A tyrosine sat near one end of the site, its aromatic ring lying among acidic neighbours on a long helix. That helix belonged to our target, a PadR family transcriptional regulator from Bacillales.

The target sequence: MYELIILGFLMRSVSHGYRIAKIINDMIGPYAKVSSGRLYPLFDKLAQDGFIAMVQGDEDATRQRQYEITEKGRQRFHQLMMDTSTNLGEYRKLFGFKFVFIDLLLPDEQLYLLDHFMNYCQTHIFYINSEIEDLKSRESEIGVNMWASLAIMEQTKSQWQLELQWATKSREQLKLKNSN

The starting design, a 70-residue minibinder: SAETKRENLANAENIIASMRSLRAGKDAGRESLGQAFDALKQEYLDTLEEMARRDPSFEPFVRELREIIA

Folding the sequences together gives this model.
């Protein structure tokens, strides 16, 4: 997740590590934070692996490290954007970060990511609907009140329906933008 | 319910349309789209097969996806 975000901002411009770290912390919300102890080793690893390069190798402590993306890093960024097969349990959040950078992809790649996320939402709705039906059948059969469980399932379904509506609208906007 | 069936039909239709588009990208030599097509085959087939298990009226979508994958 953070590898994608770091490379994505460096796709747009040379930047200081501390600025990207601040942006990451702003993006993950008021109740989450990622320490410098987690982020700066990731910058070091990306540089060691050849995905980014330090633009000013000055060791002056008052000058923050600036990084630029390499060609190998651009290829890695594209690979991470197009990877829809890993960490599907957290994919709702990951897709949000991909969408910030979606203009960096070719038009048919953009539509693929939106189509995939729409299907991801729809699959959640399908399984929630199935669970609701199963629970209602069991409640009727054995006479146990499952009101709270059904209420949470319905609320979760509504959240996925909202995500699906947003993704559908976003797909149409991308199509219109690309037609010109 | 009728609303649930409409939602599942939309899901099945979007799976089919998405996989046709990815197959076209794969056939055109687009490496990233071909890799996406290959990665999603089993996941989408599993989803349609579960829909058809619960409601046999979805069986035509399973057959259509198998043709796209073939």

Every structure and binding effect here was computed by a model, and none was measured.

The tyrosine was the target's Tyr112, close to Asp108 and Glu109. Farther along came a polar stretch of Asn119, Gln122 and Thr123, then another ring, Phe126. The binder laid its first two helices against this surface.

## Round 1: N8F/L40W

The binder's Asn8 rested on the target's Phe126, and its Leu40 on Tyr112 and His116. Making both aromatic was predicted to destabilize the complex. Each ring reached more target residues, but the binder shifted and its Glu7 lost bonds to Asn129 and Lys157. The added bulk probably cost more than it gained.

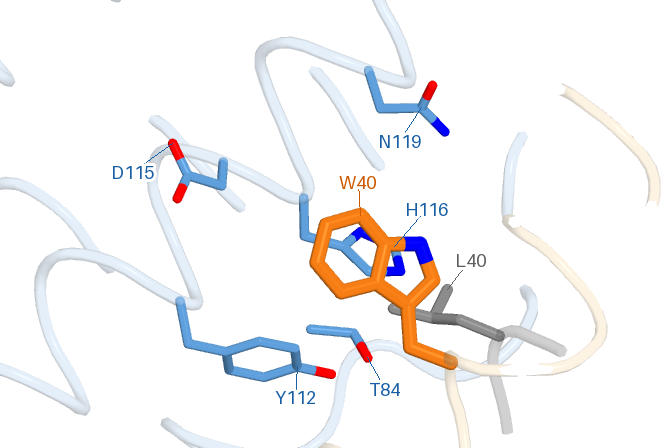
L40W, with the old side chain gray, the new one orange, and target residues including Tyr112 and His116 blue. The close-ups each come from a single predicted structure, whose polar contacts are dashed; the description keeps to bonds found in a majority of the models.

## Round 2: E50I/R54N

On binder helix 2, Glu50 and Arg54 both touched the target's Phe126, and the arginine also bonded to Ser130 and Asp134. The variant scored below the starting design. Ile50 stayed on the ring, whereas Asn54 made no lasting contact, probably being too short.

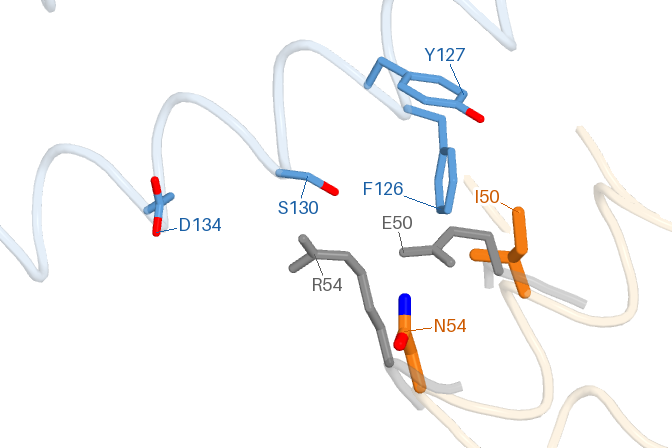
E50I/R54N beside the target's Phe126, Ser130 and Asp134.

## Round 3: L33K/Y44L

The binder's Leu33 lay against the target's Asp108, while its Tyr44 hydrogen-bonded to Asn119. These substitutions were predicted to destabilize the complex severely. The binder could not be placed reliably, leaving no contacts to explain the loss.

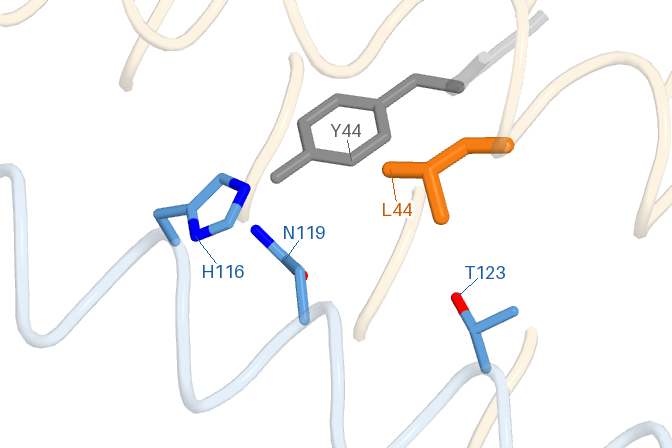
Y44L near the target's His116, Asn119 and Thr123.

## Round 4: E7K/L22E

Glu7, on binder helix 1, formed a salt bridge with the target's Lys157 and hydrogen bonds with Asn129 and Gln161. The binder's Leu22 leaned on Tyr112. This pair scored far below the start, and its placement was uncertain. Lysine facing lysine, or an acid replacing a nonpolar contact, could each have been responsible.

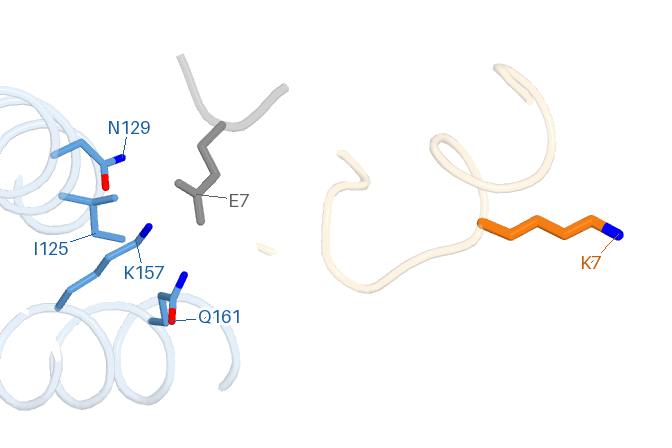
E7K, laid onto the earlier design's pose, near the target's Asn129, Lys157 and Gln161.

## Round 5: N11H/E43F

The binder's Asn11 hydrogen-bonded to the backbone of the target's Gln122, and its Glu43 had no regular partner. Together the substitutions were predicted to stabilize the complex, and this became the working design. His11 lay against Gln122 and Thr123, hydrogen-bonding to the threonine, which Phe43 only grazed. The histidine's polar ring seemed the likelier contributor, though neither change was tested alone.

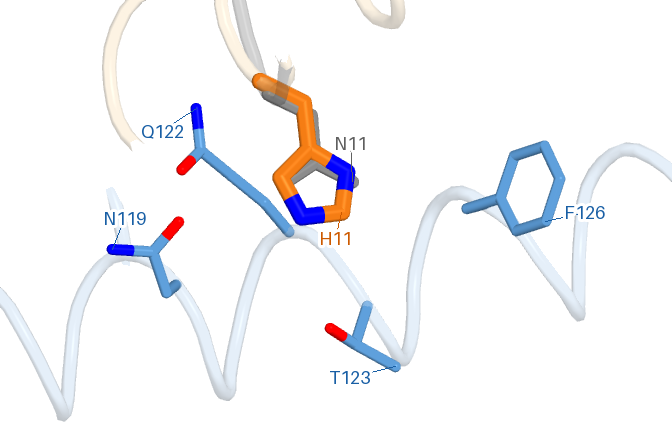
N11H beside the target's Gln122 and Thr123.

## Round 6: E3I/R54Q

The binder's Glu3 brushed the target's Lys157 and Gln161, while its Arg54 now engaged Phe126 and Ser130. The variant scored about level with the working design and was not kept. Ile3 found no partner, but Gln54 preserved both of the arginine's contacts, suggesting that glutamine had the reach asparagine lacked.

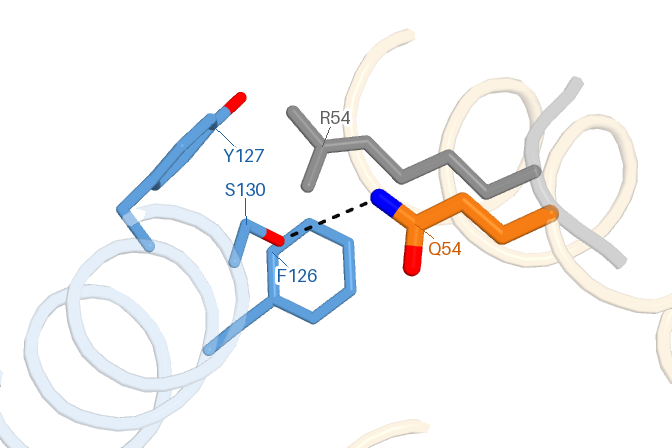
R54Q with the target's Phe126, Tyr127 and Ser130.

## Round 7: I15Y/R30D

The binder's Ile15 lightly touched the target's Asn119, and its loop residue Arg30 formed salt bridges with Asp108 and Glu109. A large destabilization was predicted. Tyr15 gained a hydrogen bond to Thr123, but Asp30 left the interface, and the binder's Leu33 lost contact with both acids. Repulsion between like charges was the likely cause.

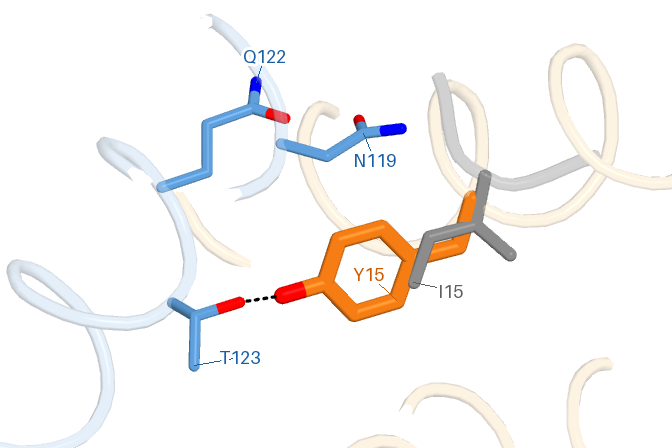
I15Y near the target's Asn119, Gln122 and Thr123.

## Round 8: S18M/T47I

The binder's Ser18 sat against the target's Asp115, while its Thr47 made no consistent contact. This pair scored above the working design and was carried forward. Met18 stretched across Tyr112, Asp115, His116 and Asn119, and Ile47 met Thr123 and Phe126. The binder's backbone at Asn14 and Ile15 also gained hydrogen bonds to Asn119. Both larger, nonpolar side chains plausibly filled empty space, though their shares could not be separated.

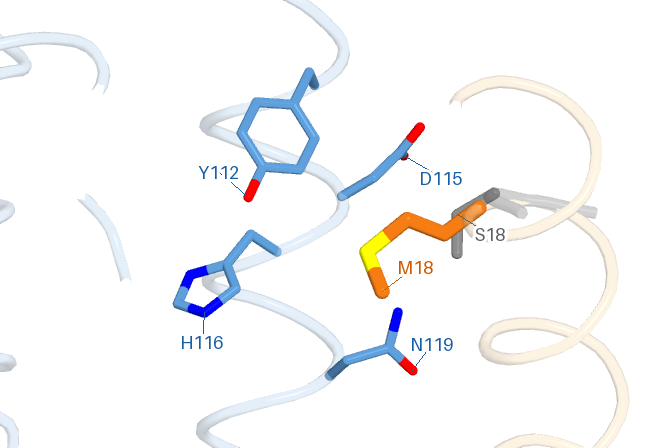
S18M with the target's Tyr112, Asp115, His116 and Asn119.

## Round 9: A36K/I69L

The binder's Ala36 touched the target's Tyr112, and its Ile69, on helix 3, lay outside the interface. Changing both was predicted to destabilize the complex. Lys36 kept the tyrosine contact and bonded to the backbone of the target's Met82. However, the binder's Met18 left Tyr112, its Arg30 lost Glu109, and its His11 lost the bond to Thr123, possibly a poor exchange.

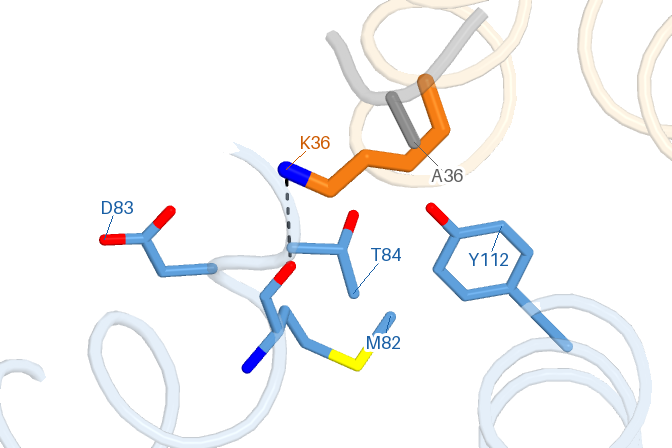
A36K near the target's Met82 and Tyr112.

## Round 10: Q42E/F43Q

On binder helix 2, Gln42 had no stable partner and Phe43 just reached the target's Thr123. Predicted stability hardly moved, so the working design stood. Glu42 stayed free and Gln43 skimmed the target's Leu88. The ring at position 43 therefore looked dispensable, pointing again toward His11 in round 5.

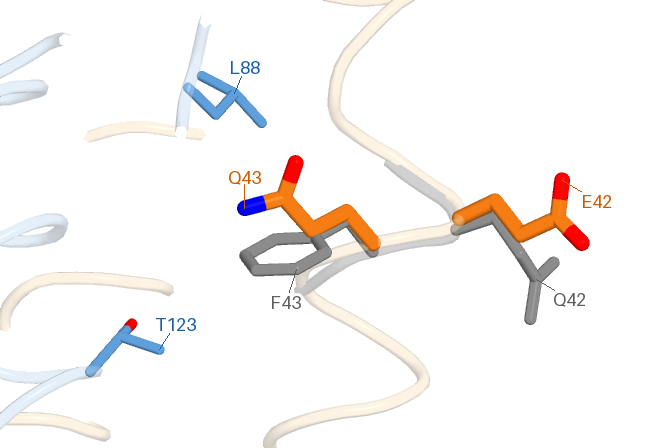
Q42E/F43Q with the target's Leu88 and Thr123.

## Round 11: G25A/A36K

The binder's Ala36, on the target's Tyr112, again became lysine, now alongside a substitution at its noncontacting Gly25. The result scored roughly even with the working design and was set aside. Lys36 reached Met82 as before, and the binder's Met18 and Arg30 suffered the same losses. The difference from round 9 may have come from the accompanying substitutions, but the contacts did not settle it.

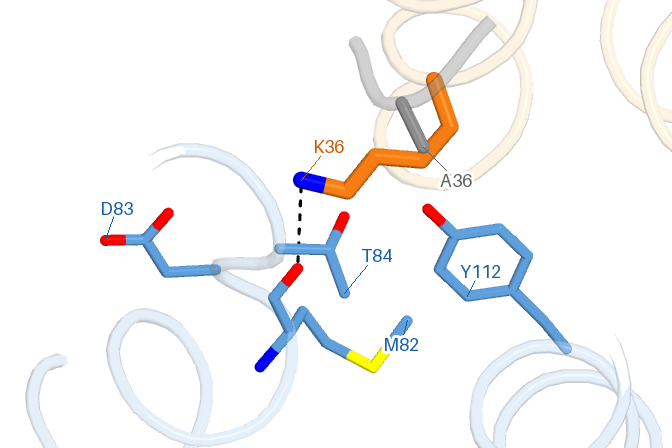
A36K beside the target's Met82, Asp83, Thr84 and Tyr112.

## Round 12: H11N/M18S

The binder's His11 engaged the target's Gln122 and Thr123, and its Met18 spanned Tyr112 to Asn119. With both returned to their starting residues, the design scored far below the working one. Asn11 recovered its old bond, Ser18 made only glancing contacts, and the binder's backbone bonds to Asn119 vanished. The histidine and methionine, taken together, apparently helped seat helix 1.

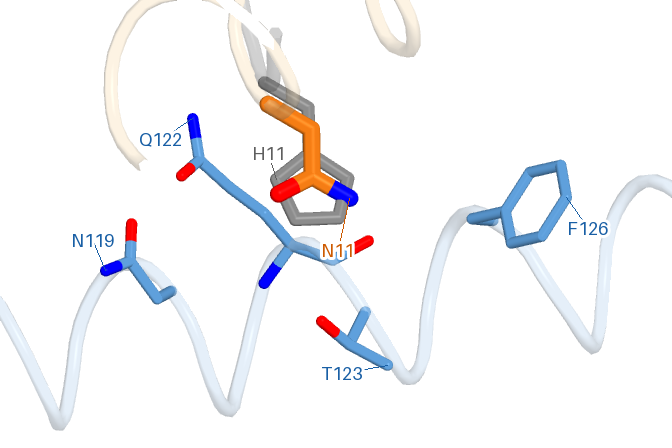
H11N near the target's Gln122 and Thr123.

## Round 13: H11V/I15N

Here the binder's His11, bonded to the target's Thr123, changed along with its Ile15, whose backbone bonded to Asn119. The pair was predicted to destabilize the complex strongly. Val11 touched only Gln122, Asn15 scarcely met Asn119, and the neighbouring backbone bond from Asn14 went too. As in round 12, losing hydrogen bonds to the polar stretch probably mattered.

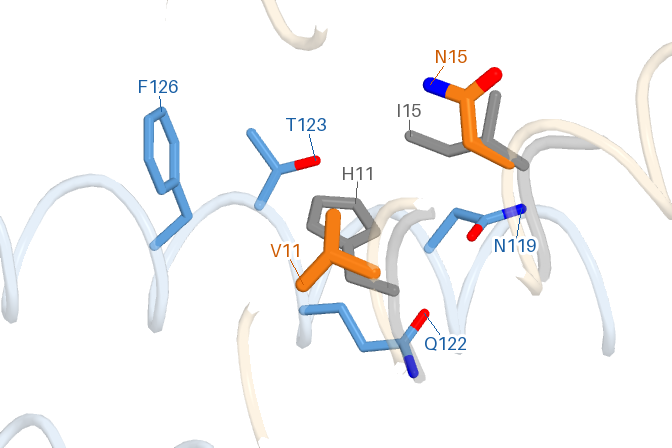
H11V/I15N with the target's Asn119, Gln122 and Thr123.

## Round 14: R30Q/L33I

The binder's Arg30 paired with the target's Asp108 and Glu109, and its Leu33 rested on Tyr112. The variant scored below the working design. Both replacements made only faint contact, and the binder's Met18 slipped off the tyrosine. Glutamine's lack of charge and isoleucine's different branching could both have contributed.

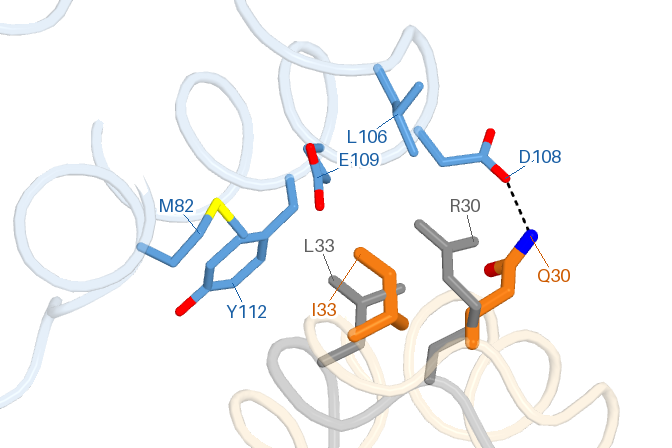
R30Q/L33I near the target's Asp108, Glu109 and Tyr112.

## Round 15: L22E/M51F

The binder's Leu22 and Met51 lay on the target's Tyr112 and Phe126, respectively. Substituting them brought a steep predicted destabilization. Both newcomers kept those partners, and Glu22 even hydrogen-bonded to the tyrosine, but the binder's Thr4 and Glu7 lost contacts at Asn129 and Lys157. An acid near an acidic patch, or a rigid ring nudging helix 1, might have accounted for it.

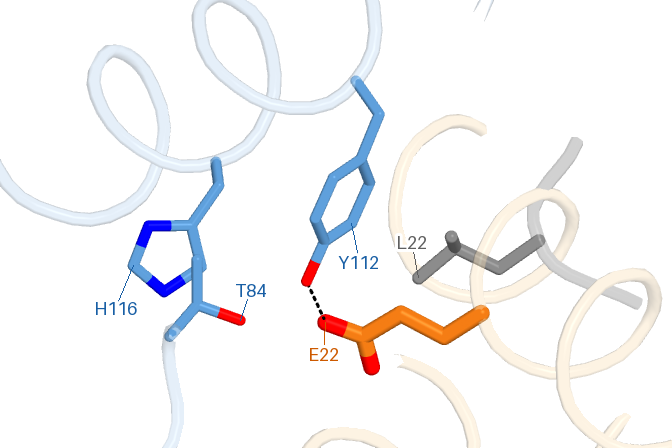
L22E beside the target's Thr84, Tyr112 and His116.

## Round 16: R30K/Y44H

The binder's Arg30 bridged the target's Asp108 and Glu109, while its Tyr44 pressed against Asn119. This combination scored below the working design. Lys30 held only Asp108, and the smaller His44 hardly reached Asn119. Arginine's broad charged group may have been better suited to spanning two acids, although the lost tyrosine contact could also have mattered.

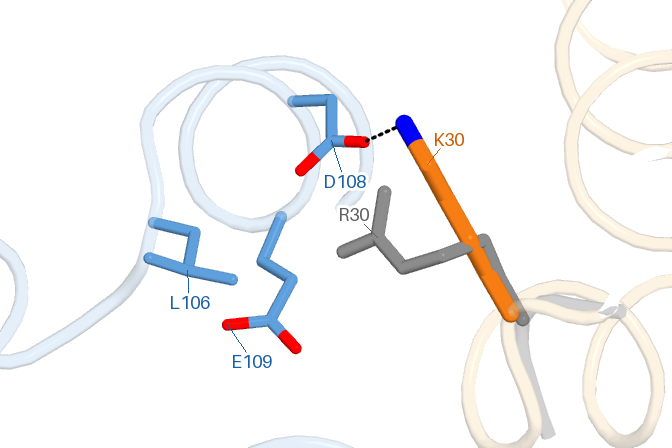
R30K with the target's Leu106, Asp108 and Glu109.

## Round 17: L22F/A36V

The binder's Leu22 and Ala36 both touched the target's Tyr112. Enlarging them was predicted to destabilize the complex greatly. Phe22 and Val36 still met the ring, but the binder's Met18 and Leu40 no longer did, suggesting that the bulkier residues crowded out their neighbours.

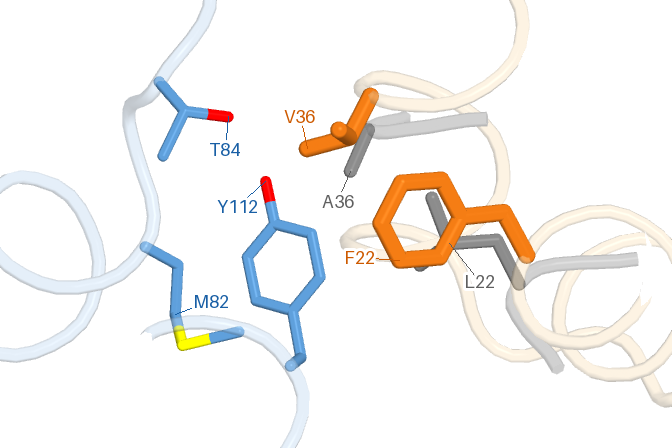
L22F/A36V around the target's Met82, Thr84 and Tyr112.

## What the predictions favored

The best design overall came from round 8 and carried N11H/S18M/E43F/T47I. It scored above the start, with a confidently predicted interface.

Its sequence: SAETKRENLAHAENIIAMMRSLRAGKDAGRESLGQAFDALKQFYLDILEEMARRDPSFEPFVRELREIIA

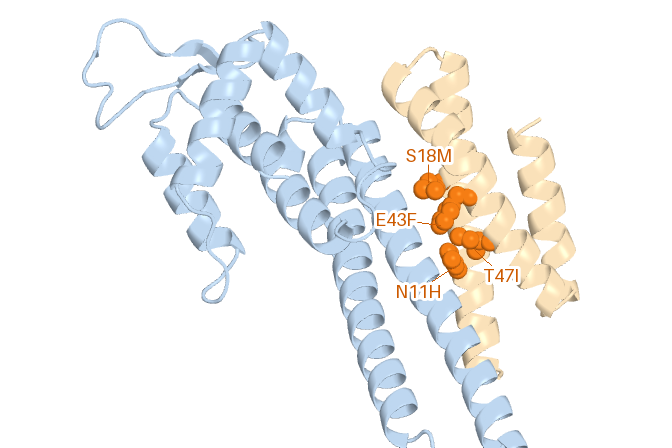
The final complex, with the target pale blue, the binder pale orange, and side chains that differ from the start as orange spheres.

Because substitutions came in pairs, the preferences at single positions remained inferences. Along the middle of the target helix, the predictions favored a binder with a hydrogen-bonding ring at position 11, a long, flexible nonpolar chain at 18 and a branched one at 47, with Ile15 and Tyr44 retained beside the target's Asn119. Around the target's Tyr112, they favored the binder's compact cluster of Leu22, Leu33, Ala36 and Leu40. At the ends, they favored complementary charges: the binder's Arg30 for the target's Asp108 and Glu109, and its Glu7 for Lys157.

Binder positions 3, 42 and 43 looked tolerant, and 54 accepted glutamine. The changes to avoid, by these predictions, were acids at 22 or 30, a reversed charge at 7, smaller side chains at 11, 18 or 44, and extra bulk in the cluster around the target's Tyr112, where a new contact often came at the expense of an existing one.